# Side-chain replacements in a minibinder against a bacterial cupin domain protein

The target was a Cupin 2 conserved barrel domain-containing protein from Bacteria candidate phyla, and the sequence used may represent a single domain of it. The site spanned strands and loops from the N-terminal half of the chain, together with a strand and short helical segments near the C-terminus.

Target sequence: MNVQKVIKELKEKYPNGNIIENKNSQGITTEIICEVITSQKNPDESRAIAVIDSSVIHYHKVITETYKVLKGNFTVIKYTAEKKIFEEIELNAGDFVVMKPGELHSNIGKETWVEVVSTPAWFIEDFINLDILLKKYTSKDK

Starting binder, 67 residues: MSEDEELLEIVKEALRKIRDEYGAPELDDDDLDEFARYAVNQLRQYEGMTDEEILEIISDNLREVLQ

The predicted pose of the binder on its target:
């Protein structure tokens, strides 16, 4: 994605937002997250704007997330407990999807703008990253 | 060594210990180092997060996925 342009647009639209830039092991930015309403302001509900190329495979322990596509195309890939793809959900601007606790998923976009509303408010300890296992499963399931 | 480099090395060592404790030799050092780099970079961006909290959160994530 065009990182500098995206950060500039996020700061213009959400000047008080906290910007988090996630990078893969090669230092390539995979998503940029702007926290608009955090748990410190509202423990019952948080709001972030995420600009997404890709996410890690992950799940949430207790948080329900609602993704609403603001701009571009978005795909949510859901996985079984055995880390196999069982569903791909394609979304366009104006579409939404709810991710319940325990649902293993990853996200694909192309500089796609997504509103993420979390109930209760998002906190990092709830986020469980499973990408470390991805190499194990992809190399065996060729 | 910068504070970020010190934390990353501490996290890498902790993850190797957890891997060995859980008997997961299929996760080589490069896999653990990649996981550590992503996670430290992510958590450092949250205000009020201490090095000890970052280490604990990353360690608990690996324990969760290896159970």

All structures and binding effects described here were computed, and none was measured.

In the starting model, the binder's second helix lay against target residues I20 to S25 and reached I124, N129 and I132. Its third helix ran along the target from E125 to L133, and a loop preceding the second helix met I132 and K136. Each candidate carried one replacement in the binder and was compared with the reference, the best design obtained up to that point. The starting binder was the first reference.

## Y38K

Y38K was predicted to be strongly deleterious. In the reference, Y38 on the second helix packed against target N22, K23 and V56, whereas the lysine candidate could not be placed on the target with confidence. A tyrosine ring offers a broad, rigid surface to both polar and aliphatic neighbors. Lysine probably could not reproduce that surface, and its positive charge may have been poorly suited to a place beside target K23. The starting binder remained the reference.

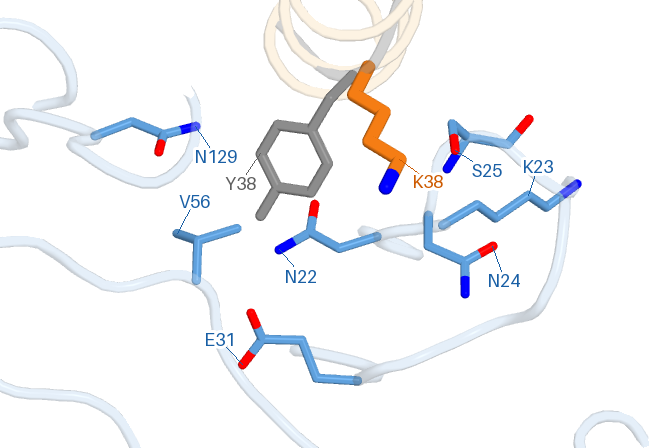
Y38K laid onto the reference pose near target N22, K23 and V56, with the old side chain in gray, the new one in orange and target residues in blue. Each close-up shows one of several predicted models, with close polar atoms joined by dashes; the description keeps to bonds found in a majority of the models.

## L62Y

The L62Y candidate was predicted to be damaging and was set aside. L62, on the third helix, had packed against target I132, an aliphatic partner well matched to leucine. No reliable bound arrangement emerged with tyrosine, so its contacts could not be assessed. The larger ring and its hydroxyl may have fitted poorly in the space that leucine occupied.

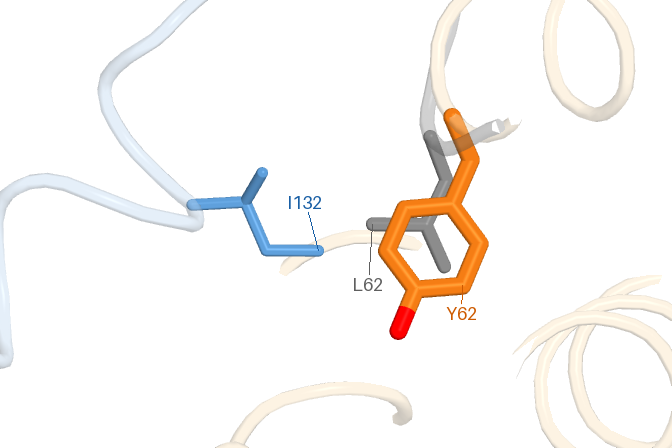
L62Y shown with target I132.

## E64Y

Replacing E64 with tyrosine was predicted to be highly damaging. The glutamate, also on the third helix, had formed a hydrogen bond to target Y59 while packing against I128. The candidate's binding mode was uncertain. Although tyrosine can also form hydrogen bonds, it lacks the charge and holds its polar group farther out on a rigid ring, which plausibly prevented the same pairing with Y59. Glutamate was retained.

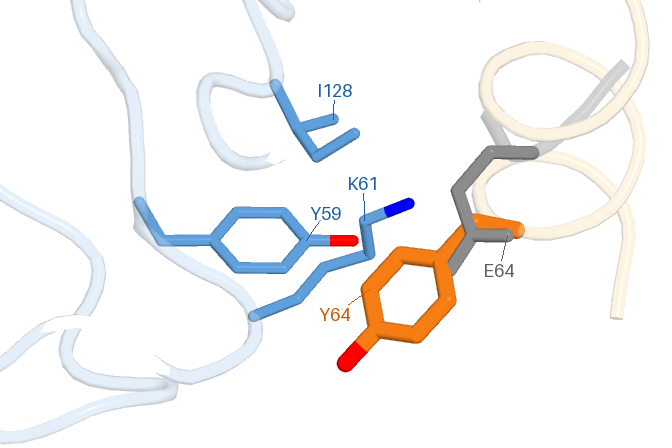
E64Y shown with target Y59, K61 and I128.

## Q42Y

Q42Y was predicted to be deleterious. Q42, on the second helix, had only grazed target I20, N22, I124 and F127, and tyrosine packed more fully against I20, N22 and I124. Elsewhere, however, the salt bridge from binder D31 to target K135 disappeared, as did the hydrogen bond from binder N61 to the backbone of target N129. One interpretation is that the bulky ring gained local contact by shifting the binder out of register at other points. The reference was unchanged.

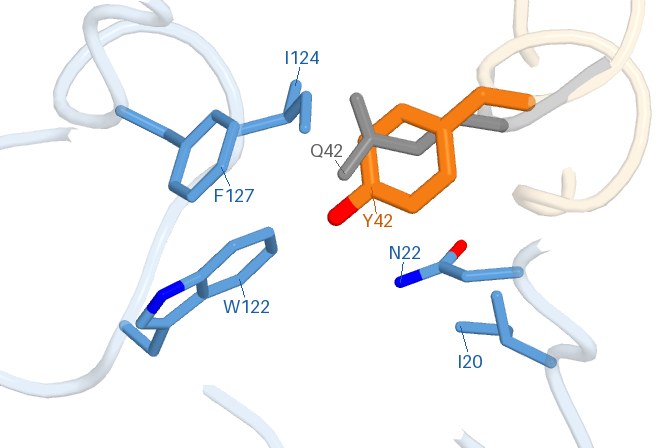
Q42Y shown with target I20, N22, W122, I124 and F127.

## N41D

A strongly deleterious effect was predicted for N41D. N41 on the second helix had made only marginal contact with target E21, N22 and K23, yet the aspartate candidate had no dependable pose. Aspartate keeps nearly the same shape as asparagine but exchanges a hydrogen-bond donor for a negative charge. That exchange may have been unfavorable next to the acidic side chain and backbone carbonyl of target E21. Asparagine was kept.

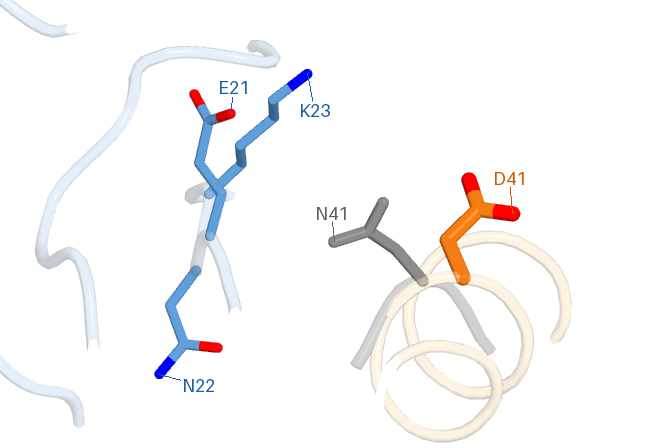
N41D shown with target E21, N22 and K23.

## L27K

L27K was predicted to be severely damaging and was not carried forward. L27, in the loop before the second helix, had packed against target I132. With lysine there, the modelling did not settle on a credible complex. The replacement probably removed a hydrophobic partner from I132 while bringing a positive charge toward a target helix that already carried K135 and K136.

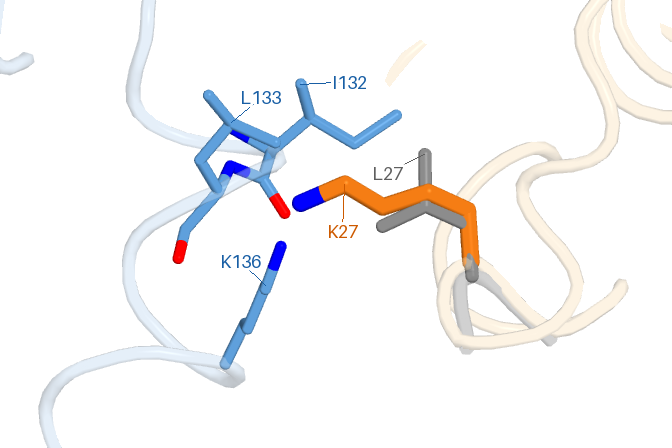
L27K laid onto the reference pose near target I132, L133 and K136.

## Q42M

Q42M was predicted to be beneficial. Where glutamine had made only glancing contacts, methionine packed against target N22 and F127. The neighboring binder residue N41 also gained a hydrogen bond to the backbone of target E21. Methionine is nonpolar, unbranched and flexible, and its sulfur interacts well with aromatic rings. It may therefore have settled against F127 without the disturbance inferred for the rigid tyrosine at this position. This candidate became the reference.

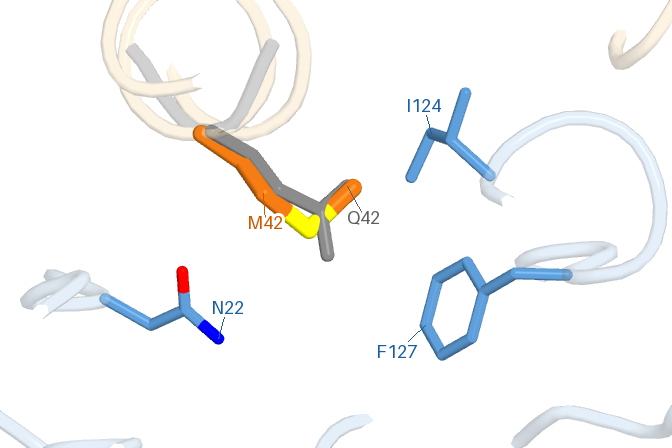
Q42M shown with target N22, I124 and F127.

## Y46R

On the new reference, Y46R was predicted to be strongly damaging. Y46, in the loop after the second helix, had packed against target I20, W122 and I124. Arginine kept the contacts with I20 and W122 and added a salt bridge to target E35, but no longer packed against I124. Binder M42 also lost its packing against target N22, while binder L27 gained contact with target K136. The new ion pair apparently did not compensate for removing an aromatic ring from this largely hydrophobic patch, and tyrosine was retained.

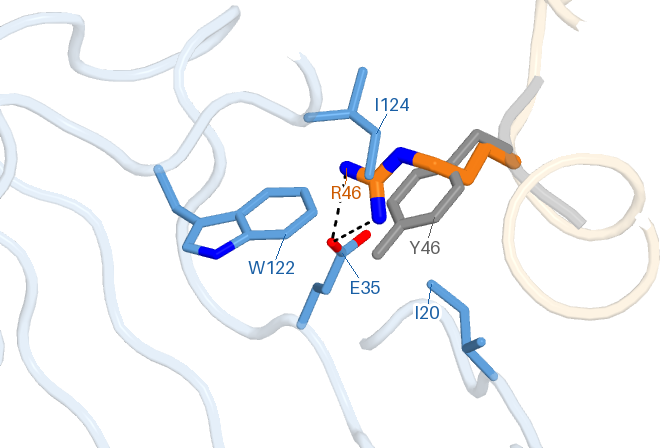
Y46R shown with target I20, E35, W122 and I124.

## F35Y

F35Y was predicted to be highly deleterious and was discarded. Both phenylalanine and tyrosine at this second-helix position packed against target N129 and I132. In the candidate, binder L27 gained packing against target K136 and binder E64 formed a salt bridge with target K61, while binder Y38 lost its packing against target N22. These shifts did not readily account for the size of the effect. The added hydroxyl may have been costly to bury without a hydrogen-bond partner.

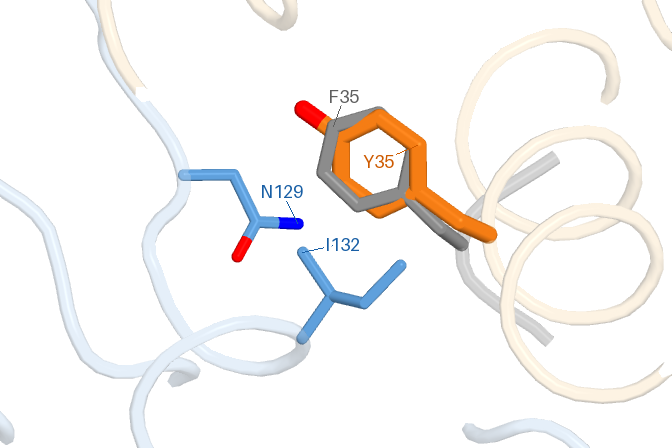
F35Y shown with target N129 and I132.

## N61F

The prediction for N61F was strongly deleterious. In the reference, N61 on the third helix packed against target I128 and formed a hydrogen bond to the backbone of target N129. The phenylalanine candidate lacked a well-defined position on the target. Its ring could not supply that hydrogen bond and needed considerably more room, so it probably suited this stretch of strand less well than a compact amide. N61 was kept.

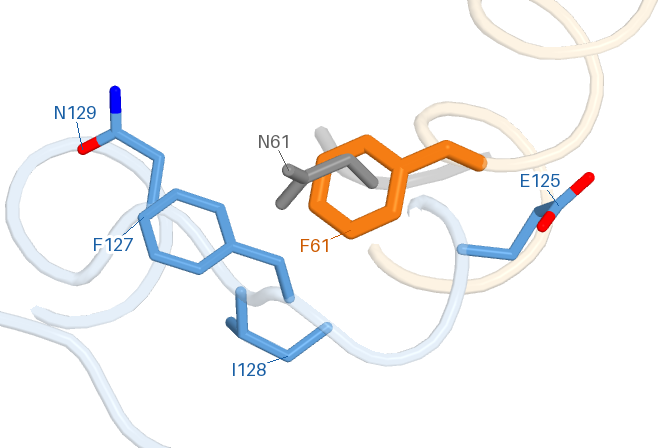
N61F shown with target E125, F127, I128 and N129.

## Q45I

Q45I was predicted to be very damaging. Q45, near the end of the second helix, had packed against target I20 and E21 and formed a hydrogen bond to the E21 backbone. No trustworthy complex was obtained with isoleucine. A hydrophobic residue might seem a good partner for I20, but isoleucine has no side-chain group that can bond to the backbone, and its β-branch is less favorable in a helix. Either feature could have contributed, and the replacement was dropped.

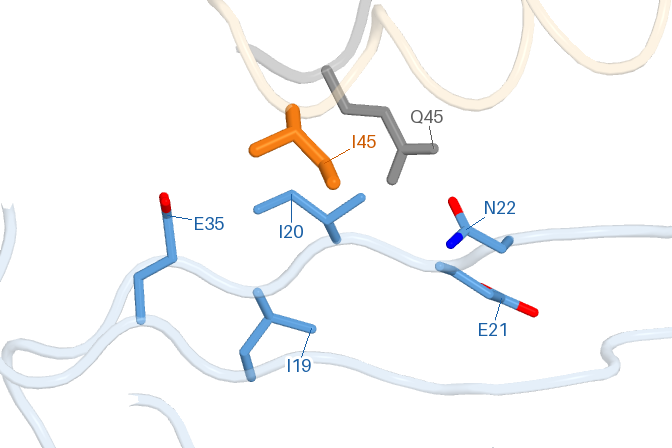
Q45I laid onto the reference pose near target I20, E21 and N22.

## L62E

Glutamate in place of L62 was predicted to be strongly deleterious, leaving the reference unchanged. L62 made only light contact with target I132 in this reference, yet the candidate could not be docked with confidence. So slight a contact was unlikely to explain the result alone. Leucine may also have supported packing between the binder's own helices, a role for which both a charged glutamate and a bulky tyrosine could be ill suited.

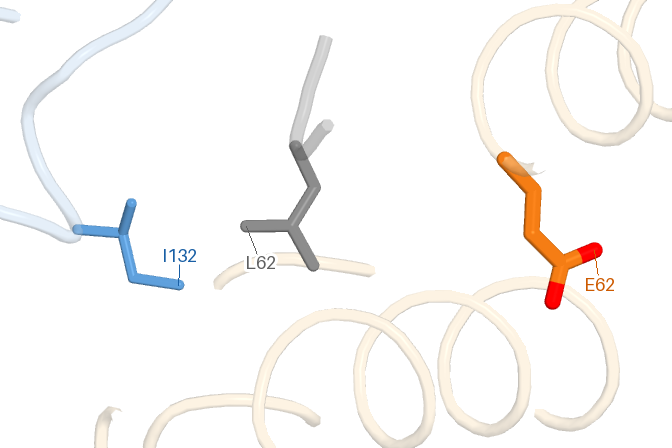
L62E laid onto the reference pose near target I132.

## L32M

L32M was predicted to be damaging. L32, early in the second helix, had just brushed target I132, and methionine made no persistent contact with the target. Binder Y46 gained packing against target E35, while binder Y38 lost its packing against target N22. The effect may thus have been indirect, arising from a small change in how the helix sat, although the contacts did not establish a cause. Leucine was retained.

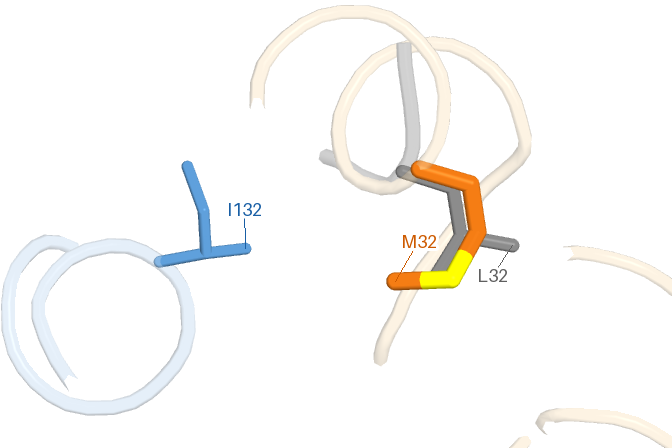
L32M shown with target I132.

## Q45V

Q45V was predicted to be severely deleterious and was not adopted. The reference glutamine packed against target I20 and E21 and bonded to the E21 backbone, whereas the valine candidate's placement remained unresolved. Valine, like isoleucine, is β-branched and nonpolar. The similar outcomes of these differently sized residues suggested that the position depended on the reach and hydrogen bonding of glutamine, and perhaps on its compatibility with the helix.

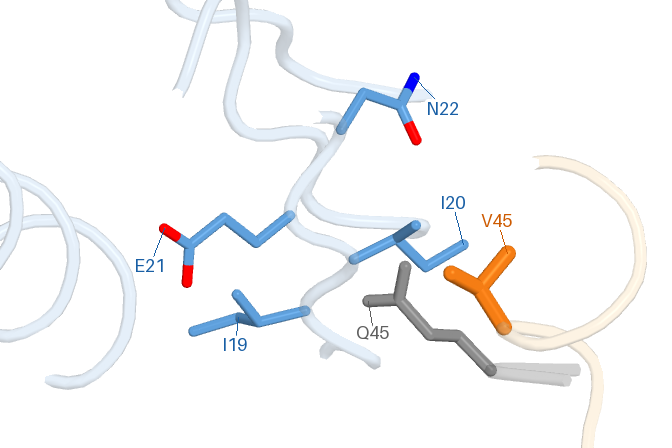
Q45V shown with target I19, I20, E21 and N22.

## L62A

For L62A, the predicted effect was highly damaging, and leucine was again kept. The light contact of L62 with target I132 could not be compared with any new one, because the alanine candidate gave no convincing pose. Alanine adds neither charge nor bulk and is favorable in helices, so the likely problem was lost hydrophobic volume. Together with L62Y and L62E, this suggested a need for a nonpolar side chain of about leucine's size, possibly to support the binder's own fold.

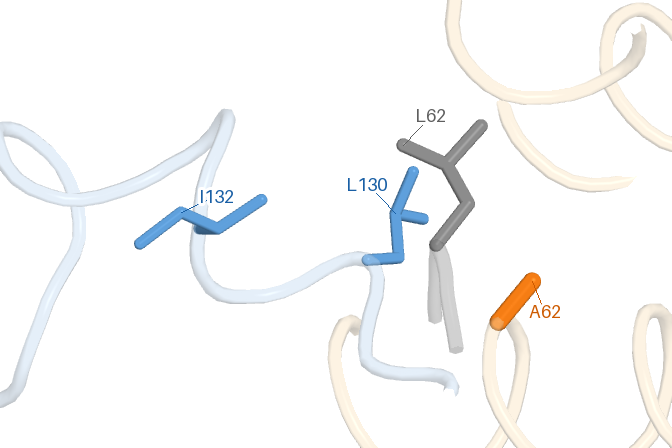
L62A shown with target L130 and I132.

## A39M

A39M was predicted to be advantageous. A39, on the second helix, had made no sustained contact with the target, whereas methionine reached target N129 and packed against it. The longer, flexible side chain probably filled space that alanine had left open, one helical turn from both F35 and M42 of the binder. Although N129 is polar, the face of its amide and its methylene group can accept such packing. The replacement was carried forward alongside Q42M.

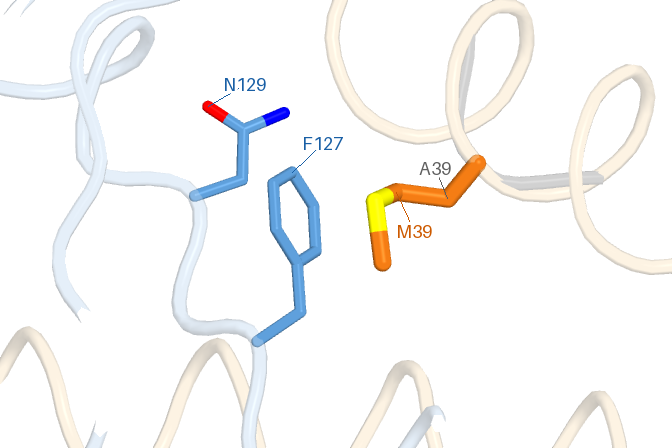
A39M shown with target F127 and N129.

## The resulting design

The best design overall combined Q42M and A39M. It was predicted to be a large improvement on the starting binder, and its interface was modelled with confidence.

Final sequence: MSEDEELLEIVKEALRKIRDEYGAPELDDDDLDEFARYMVNMLRQYEGMTDEEILEIISDNLREVLQ

In this model, binder M42 packed against target N22, I124 and F127, and binder M39 against target N129. Binder Y38 formed a hydrogen bond to target N22 in addition to its packing. Binder D31 now formed its salt bridge with target K136, and binder E34 paired with target K135.

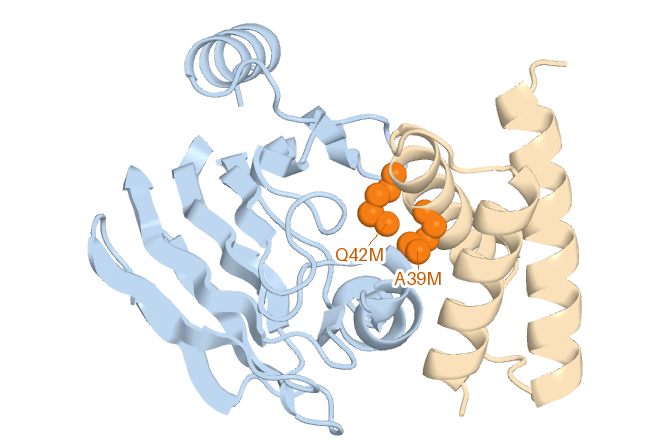
The whole final complex, with the target in pale blue, the binder in pale orange and side chains that differ from the start as orange spheres.

## What the predictions favored at this site

The predictions favored a second helix that presented nonpolar and aromatic side chains to the target. Methionines at binder positions 39 and 42 reached target N129 and F127, respectively, and Y38 covered target N22, K23 and V56. Binder F35 and L27 packed against target I132, while Y46 lay against target I20 and W122. Leucine was preferred at binder positions 32 and 62 despite limited direct contact.

Specific polar groups accompanied this packing. The models favored amides at binder N41 and Q45 for the backbone of target E21, an amide at binder N61 for the backbone of target N129, and glutamate at binder position 64 for target Y59. The acidic binder residues D31 and E34 complemented the target's lysines, although neither was varied.

The predictions argued against introducing charge at binder positions 27, 38, 41, 46 and 62, and against replacing the hydrogen-bonding side chains at 45, 61 and 64 with branched aliphatic or aromatic ones. They also disfavored tyrosine at 35, 42 and 62, alanine at 62 and methionine at 32. A new salt bridge or fuller local packing did not by itself improve predicted binding. The favored replacements added flexible, nonpolar contact where the starting binder had little, while preserving its hydrogen bonds to the target backbone.